The target was adenosylmethionine decarboxylase from a bacterium, an enzyme that supplies a building block for polyamine synthesis; the sequence shown may be one domain of it. The binder was a minibinder of 88 residues.

Target sequence: MGASIQPRTSSAPAAVKAKGFHVILDIAGVPAQVCEDDKGILDLLVRAATEAGTNVINSCRYHFGHNSPPGCTCFVMLDESHISAHSYADLGLLAIDVFTCGDTAESKADVITEIICKWLPDVDIRVSRLPRFVLPPGGA

The site ran along one target helix (E106 to K118), through the loop after it (P121, D122, V123) and onto a neighbouring strand (D124 to R129). It was rich in acid: E106, D110 and E114 on the helix, then D122 and D124. Between these lay the small or nonpolar V111, C117, P121, I125 and V127, with basic K118 and R129 close by.

Starting binder sequence: MSSLSPAEAEAARAIARFYQNRLAELGEEYGGSLSAGQIARIRTKYHQLRSEARRRLRSGEMSLAEYEARMEELLEEAERDFAELAAQ

Computed backbone of the complex, before any changes:
């Protein structure tokens, strides 16, 4: 039984550099009137984007109709990026995603994230940070 | 499962607001030493830790007094995190 010594090499596949950065926020315990406030949520997202130095191109909001569960959807189009939000007023839930690009993508996403996190101090928050397109190199 | 009285719930909200204000002040002290993104990352860690403490308070795992003490402890940890990063 011959055992070959395999060195632990630094030739593990080099990751492809990220092509964007995503932050996912799950927020719970949100008062129903806050969840239904599509204007207030949109204003928060636009302010967070502006304070982080991202360029807001367009935005929209939609308060759900009477035949839908209560809540809203908001969207902010950024230059090469976006922020979106969806609320569930009957459950007190607010789902937000932040996608940024460019050389400062991670820093901008982190700033936007913190501004959102501090908005309501008496809520539950979970933050997940996802670098995008970190793919293994071809072949192994 | 523990229910907080209305007065206790109000006190818990006041503790959370104080915590958030102190966390903001700590970050501002490091504005000349750390990038905005670095500050935001530390603050976000401590927003999530506050959220975990809140869940333990509302479940009855912590008393209000224990919650206040935990929040003070977290602010001390946050200050250490800022200082350590700035010293790199």
């Amino acid at each position: 039984m011959g055992a070959s010594i395999q060195p632990r090499t630094s030739s593990a596949p080099a990751a492809v550099k990220a092509k964007g950065f995503h932050v996912i926020l799950d927020i719970a315990g949100v008062p129903a009137q806050v969840c239904e406030d599509d204007k207030g949520i949109l204003d928060l997202l636009v302010r967070a984007a502006t304070e982080a130095g991202t360029n807001v191109i367009n935005s929209c909001r939609y308060h759900f109709g009477h035949n839908s569960p209560p809540g809203c959807t908001c969207f902010v189009m950024l230059d090469e990026s976006h922020i979106s939000a969806h609320s569930y007023a009957d459950l007190g839930l607010l789902a937000i995603d932040v996608f940024t690009c460019g050389d400062t993508a991670e820093s901008k996403a982190d700033v936007i994230t913190e501004i959102i996190c501090k908005w309501l101090p008496d809520v539950d928050i979970r933050v997940s940070r996802l670098p995008r397109f970190v793919l293994p190199p071809g072949g192994a | 499962m523990s229910s907080l009285s209305p007065a206790e719930a109000e006190a818990a909200r006041a503790i959370a607001r104080f915590y958030q204000n102190r966390l903001a002040e700590l970050g501002e002290e490091y504005g000349g030493s750390l990038s905005a993104g670095q500050i935001a990352r530390i603050r976000t860690k401590y927003h999530q830790l506050r959220s975990e403490a809140r869940r333990r308070l509302r479940s009855g795992e912590m008393s209000l007094a224990e919650y206040e003490a935990r929040m003070e402890e977290l602010l001390e940890e946050a200050e250490r995190d800022f200082a350590e990063l700035a010293a790199q």

Two binder helices met this surface. Helix 1 placed R13, A16 and Q20 near the loop, while helix 2 ran from A40 to R55 across the target's helix and strand. Every structure below, and every verdict on whether a mutation helped, hurt or made no difference, was computed rather than measured. Each trial was compared with the parent, the best design up to that point.

### Trial 1: R41A

R41, on helix 2 of the binder, formed salt bridges with the target's E106 and D110 and lay against D110 and R129, whose like charge was close. What R41A did, basically, was reduce predicted binding, by a large margin, and the parent was kept. A41 made only slight contact with D110, and the binder's H47 lost its hold on E114. The likely reason is the loss of a positive charge facing two acids.

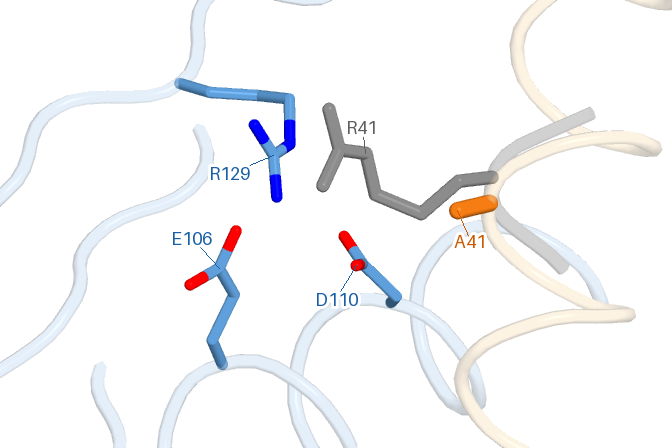
R41A beside target residues E106, D110 and R129, with the old side chain in gray, the new one in orange and the target's residues in blue. Only one of the repeated predictions is pictured each time, with dashes for its possible hydrogen bonds; the text goes by what most predictions agree on, which may be fewer bonds.

### Trial 2: A40L

A40, also on helix 2, sat against the target's D110, V111 and E114. Were the binder to take on A40L, the predicted result would be a large loss of binding; the parent stayed. The model could not place the variant with confidence, so its contacts cannot be read. Leucine is much larger than alanine, and probably did not fit in the space available.

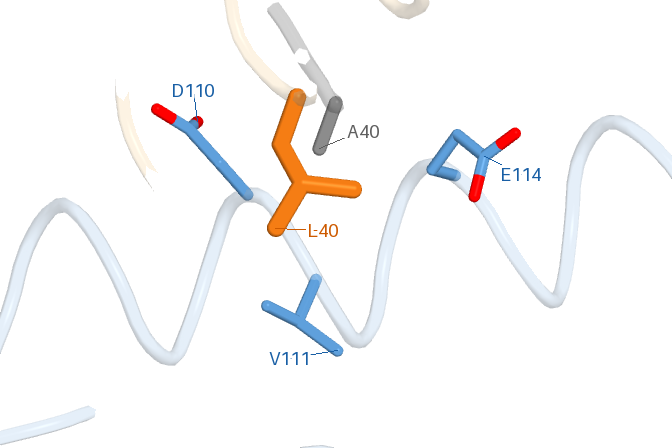
A40L beside target residues D110, V111 and E114.

### Trial 3: S51H

S51, further along helix 2, packed against D124 and I125 and hydrogen-bonded to the backbone of I125. Under the S51H variant, interaction with the target was predicted to be essentially unaffected, and the parent was not replaced. H51 reached instead to the backbone of C117 and L120 and lay against P121, V123 and I125. R58 gained a salt bridge with D122, while R13 and Q20 on helix 1 lost contacts. These gains and losses may have offset one another.

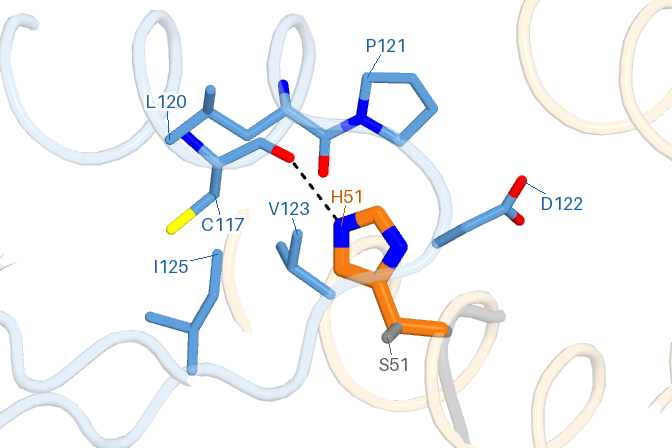
S51H, with the old binder laid onto the new pose, beside target residues C117, L120, P121, D122, V123 and I125.

### Trial 4: A36K

A36, near the start of helix 2, made only marginal contact with the target's V111. What A36K did, basically, was leave predicted binding about as it was, so the parent carried on. K36 had the same marginal contact with V111. With so little interaction before or after, the position probably had little influence.

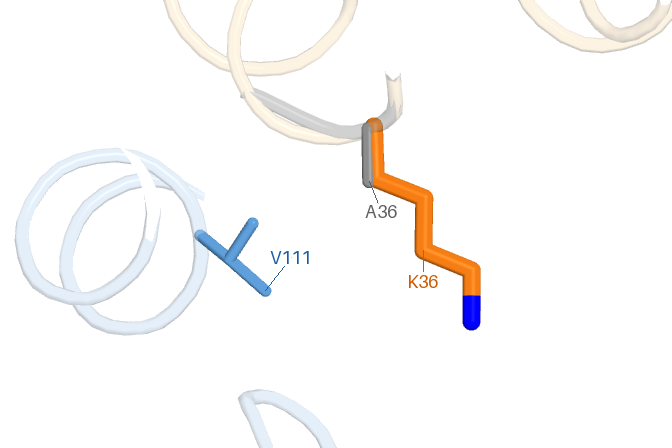
A36K beside target residue V111.

### Trial 5: R41P and H47Q

Two helix 2 residues changed together. R41 held E106 and D110 by charge; H47 hydrogen-bonded to E114 and packed against E114, C117 and K118. Were the binder to take on R41P and H47Q, the predicted result would be a large loss of binding, and the parent was retained. No reliable placement emerged for the pair. Proline tends to disrupt a helix, which may have contributed, but this trial cannot divide the blame.

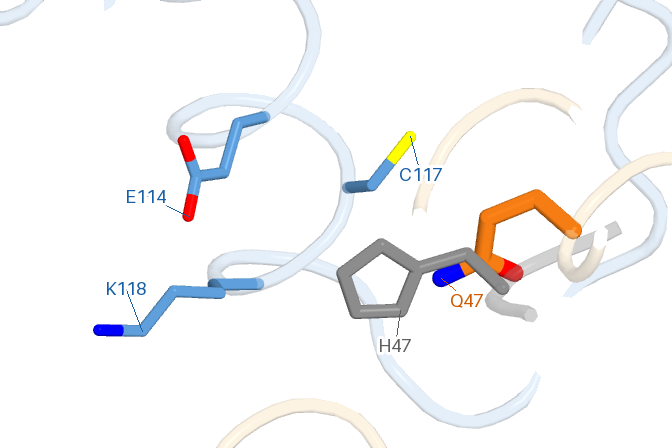
H47Q beside target residues E114, C117 and K118.

### Trial 6: A40V

The mutation returned to A40, the small residue against D110, V111 and E114. Under the A40V variant, interaction with the target was predicted to be strongly disfavoured, and the parent was unchanged. Again the modelled pose was too uncertain to give contacts. Valine is only modestly larger than alanine, which suggests that there was little spare room here.

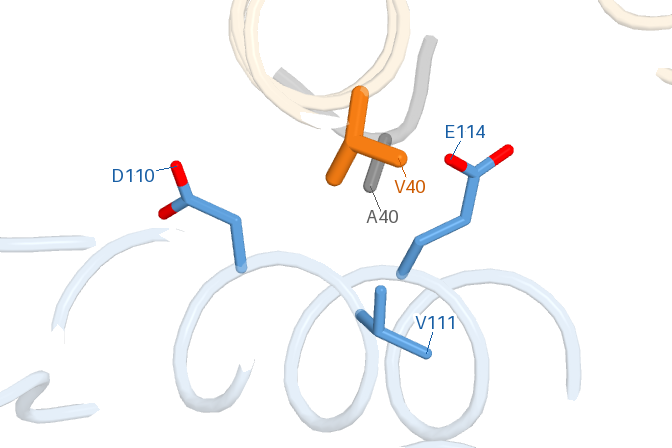
A40V beside target residues D110, V111 and E114.

### Trial 7: Q20L

Q20, on helix 1, hydrogen-bonded to the backbone of K118 and packed against K118 and P121. What Q20L did, basically, was reduce predicted binding, and the parent was kept. L20 still lay on P121 but left K118, while R41 lost its salt bridge with D110 and H47 its packing on E114. Leucine cannot form a side-chain hydrogen bond, and its loss of contact with K118 may have mattered as well.

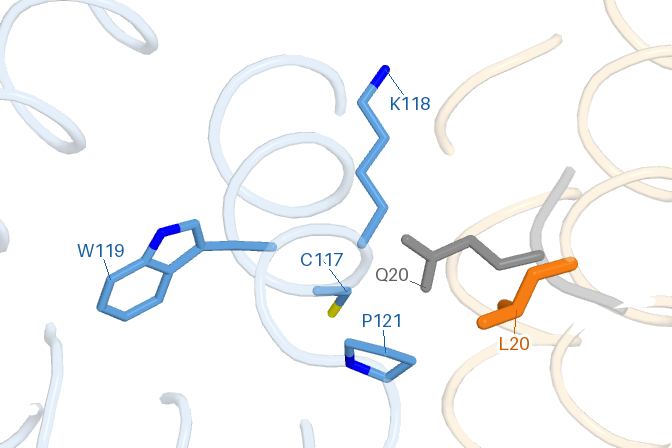
Q20L beside target residues C117, K118, W119 and P121.

### Trial 8: Q20D and R43N

Q20 touched K118 and P121 as before; R43, on helix 2, formed a salt bridge with E114, with the like charge of K118 nearby. Were the binder to take on Q20D and R43N, the predicted result would be a large loss of binding, so the parent stayed. D20 made no lasting contact. N43 kept a hydrogen bond to E114, but asparagine has no charge with which to hold that acid. H47 also lost E114. Either mutation could have been responsible.

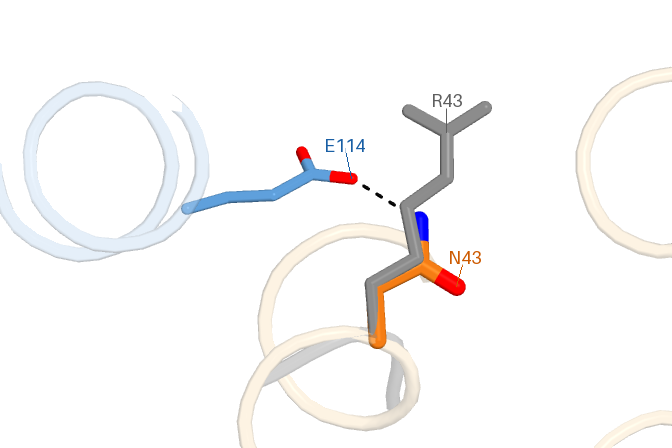
R43N beside target residue E114.

### Trial 9: Q48V and R54H

Both residues were on helix 2. Q48 packed on V127 and hydrogen-bonded to its backbone; R54 formed salt bridges with D122 and D124, packed on D122 and V123, and hydrogen-bonded to the backbone of D122. Under the variant with Q48V and R54H, interaction with the target was predicted to be roughly unaffected, and the parent was not replaced. V48 made only slight contact with I125 and V127, while H54 kept a hydrogen bond to D122. The contacts do not explain how so much was given up at so little cost.

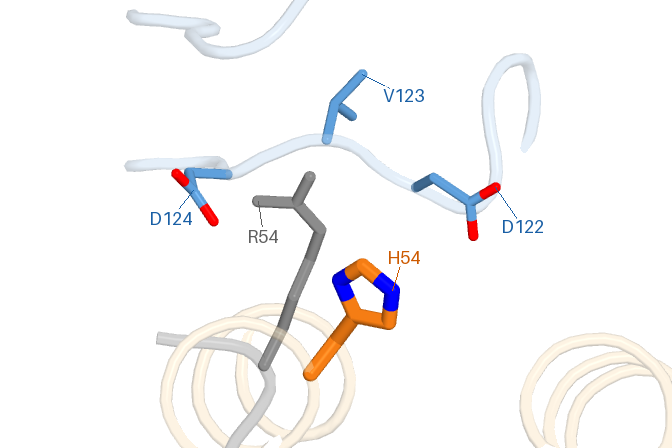
R54H beside target residues D122, V123 and D124.

### Trial 10: R13K and R43P

R13, on helix 1, packed against D122, and R43 formed its salt bridge with E114. What R13K and R43P did, basically, was reduce predicted binding severely, and the parent was retained. The model settled on no dependable pose. Proline within helix 2 is the likelier culprit, since it interrupts helical hydrogen bonding and also removes the charge facing E114, but R13K was not tried alone.

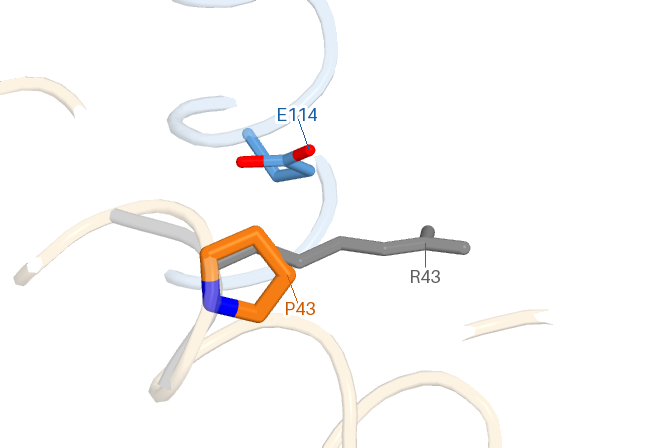
R43P beside target residue E114.

### Trial 11: Q20L and R54A

Q20 again touched K118 and P121, and R54 again held D122 and D124. Were the binder to take on Q20L and R54A, the predicted result would be a loss of binding; the parent carried on. Neither new residue kept a stable contact with the target, and R13 lost D122. Q20L had already been unfavourable alone, so the share due to losing the charge at position 54 remains unclear.

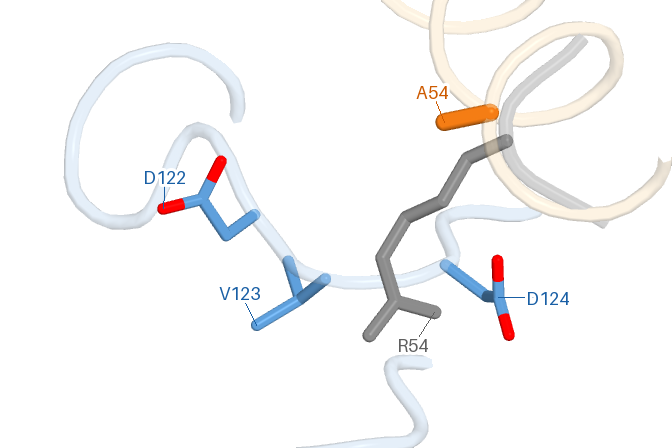
R54A beside target residues D122, V123 and D124.

### Trial 12: Q48G

Q48 packed on V127 and hydrogen-bonded to its backbone. Under the Q48G variant, interaction with the target was predicted to be strongly disfavoured, and the parent was unchanged. G48 had no steady contact, and on helix 1 R13 and Q20 lost theirs with D122 and K118. Glycine has no side chain to offer and makes a helix more flexible, either of which could account for the drop.

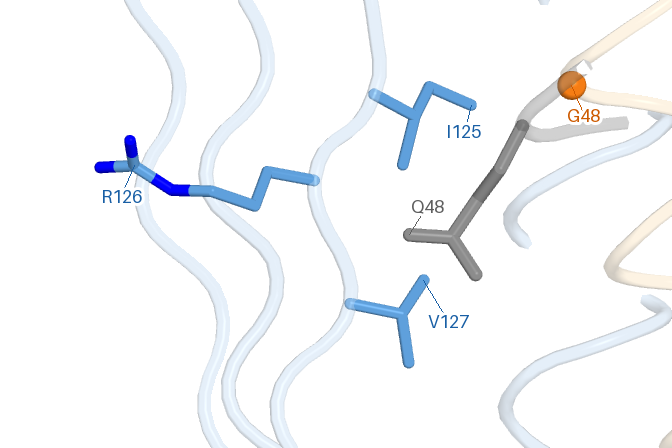
Q48G beside target residues I125, R126 and V127.

### Trial 13: H47Q

Here H47Q was made alone. H47 hydrogen-bonded to E114 and packed against E114, C117 and K118. What H47Q did, basically, was reduce predicted binding by a large margin, and the parent was kept. Q47 packed only on C117, and R41 lost its salt bridge with D110. Glutamine is polar too, but it lacks histidine's aromatic ring, which may have been what filled this spot.

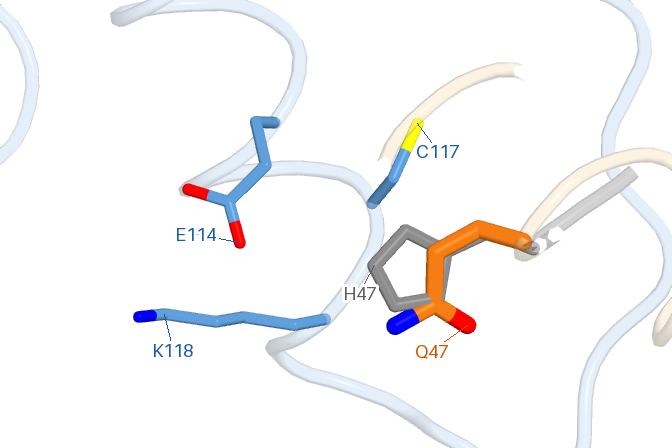
H47Q beside target residues E114, C117 and K118.

### Trial 14: A40F

A40 lay against D110, V111 and E114. Were the binder to take on A40F, the predicted result would be a large loss of binding, and the parent stayed. Once more the modelled placement could not be trusted. Phenylalanine's bulk probably clashed with a closely packed site, in line with A40V and A40L.

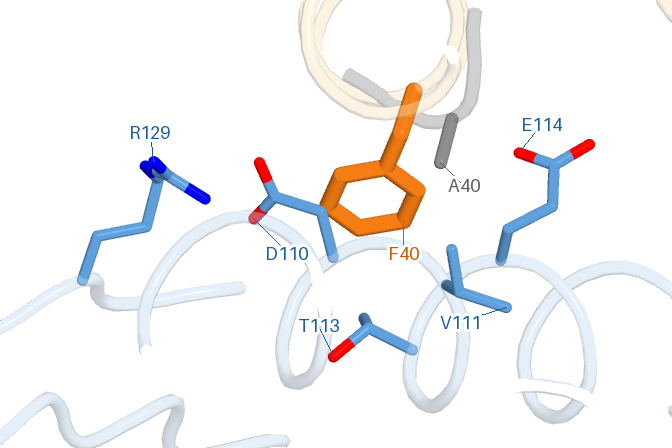
A40F beside target residues D110, V111, T113, E114 and R129.

### Trial 15: A16I and Q48Y

A16, on helix 1, packed against P121; Q48 held V127. Under the variant with A16I and Q48Y, interaction with the target was predicted to be disfavoured, so the parent was retained. I16 still packed on P121, but Y48 moved to I125 and R126 and lost the backbone hydrogen bond at V127. R41 also lost its salt bridge with D110. The larger side chains may have shifted the helices, though the two effects cannot be separated.

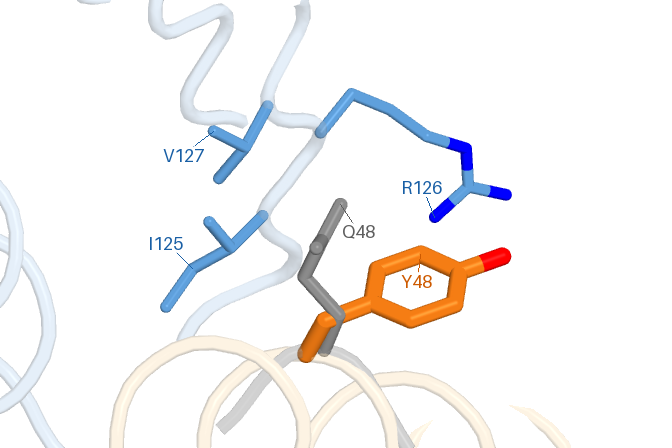
Q48Y beside target residues I125, R126 and V127.

### Trial 16: A12K and Q48E

A12, on helix 1, had no steady contact with the target, while Q48 packed on V127 and hydrogen-bonded to its backbone. What A12K and Q48E did, basically, was boost predicted binding, and this variant became the new parent. K12 formed a salt bridge with D122, and E48 kept the contacts that Q48 had made. The new charge pair is the plainest candidate for the gain, but neither mutation was isolated.

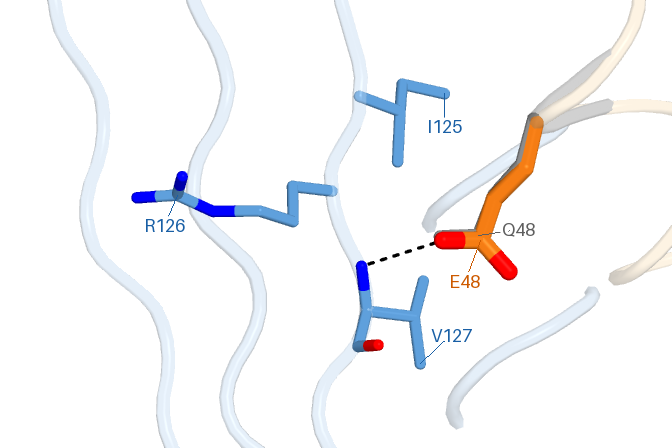
Q48E beside target residues I125, R126 and V127.

### Trial 17: E48L

In the new parent, E48 packed on V127 and hydrogen-bonded to its backbone. Were the binder to take on E48L, the predicted result would be a loss of binding, and the parent was kept. L48 packed on C117 and I125 instead, and K12 lost its salt bridge with D122. Leucine's inability to hydrogen-bond probably hurt, although valine had been tolerated here alongside R54H.

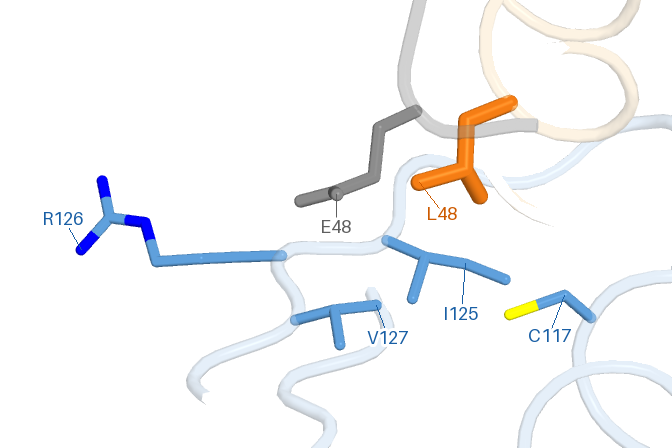
E48L beside target residues C117, I125, R126 and V127.

### Trial 18: Q20T

Q20 hydrogen-bonded to the backbone of K118 and packed on K118 and P121. Under the Q20T variant, interaction with the target was predicted to be favoured, and it became the new parent. T20 kept the packing on both residues but not the hydrogen bond, and S51 lost its packing on I125. The contacts do not explain the gain; threonine's smaller size may have suited the spot better.

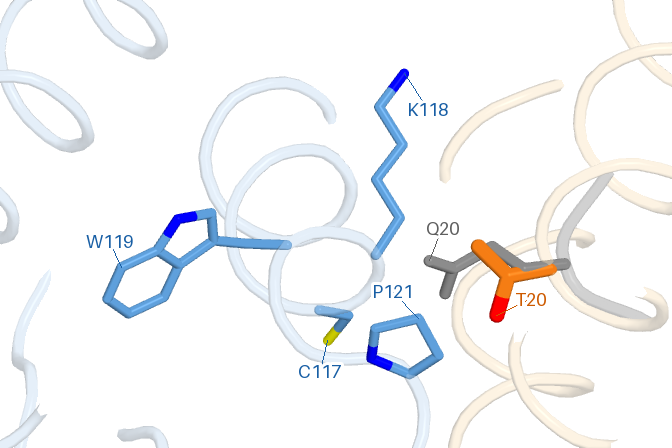
Q20T beside target residues C117, K118, W119 and P121.

### Trial 19: H47S and S51A

H47 hydrogen-bonded to E114 and packed on C117 and K118; S51 packed on D124 and hydrogen-bonded to the backbone of I125. What H47S and S51A did, basically, was reduce predicted binding by a large margin, and the parent stood. No pose could be relied on. Serine is far smaller than histidine and alanine cannot hydrogen-bond through its side chain, but the pair leaves their shares unresolved.

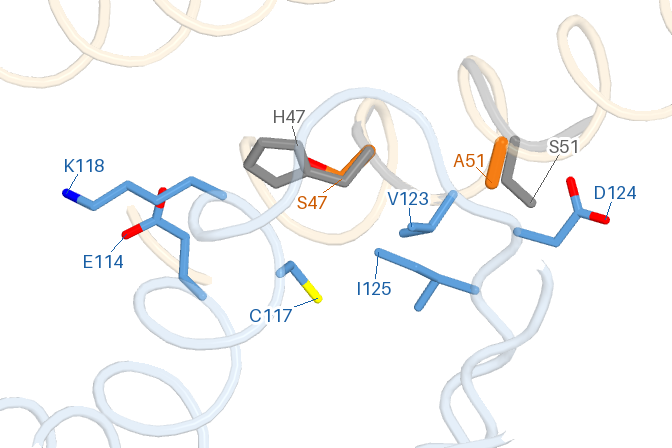
H47S and S51A, laid onto the earlier design's pose, beside target residues E114, C117, K118, V123, D124 and I125.

### The final design

The best design overall was the one from trial 18: the starting binder with A12K, Q48E and Q20T. It was predicted to bind far better than the start, through a confidently modelled interface.

Final binder sequence: MSSLSPAEAEAKRAIARFYTNRLAELGEEYGGSLSAGQIARIRTKYHELRSEARRRLRSGEMSLAEYEARMEELLEEAERDFAELAAQ

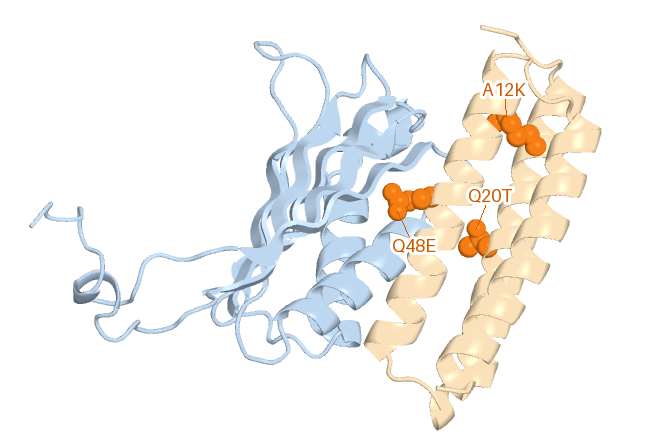
The whole final complex, with the target in pale blue, the binder in pale orange and the side chains that differ from the start as orange spheres.

### What this target wants from a binder

The predictions favored a basic binder facing an acidic surface, with helix 2 carrying most of the interface. Position 40 called for alanine: valine, leucine and phenylalanine all failed badly beside D110, V111 and E114. Position 41 favored arginine near D110, since alanine alone was costly, although the final model showed packing there rather than a salt bridge. Position 47 favored histidine against E114, C117 and K118; glutamine alone was a poor substitute.

Arginine at 43, opposite E114, also looked valuable, but its replacements were only tried in pairs. At 48, a side chain able to hydrogen-bond to the backbone of V127 was the safer choice, as glutamate or glutamine; glycine was poor and leucine unfavourable, while valine passed only in a pair. Arginine at 54 matched D122 and D124, yet histidine was tolerated in that same pair, so the need for it is unsettled.

On helix 1, lysine at 12 offered a charge partner for D122, and threonine at 20 was preferred to glutamine, with leucine worse. Positions 36 and 51 tolerated the single changes tried. The predictions advised against bulk at 40, loss of the positive charge at 41 and, more tentatively, proline within helix 2.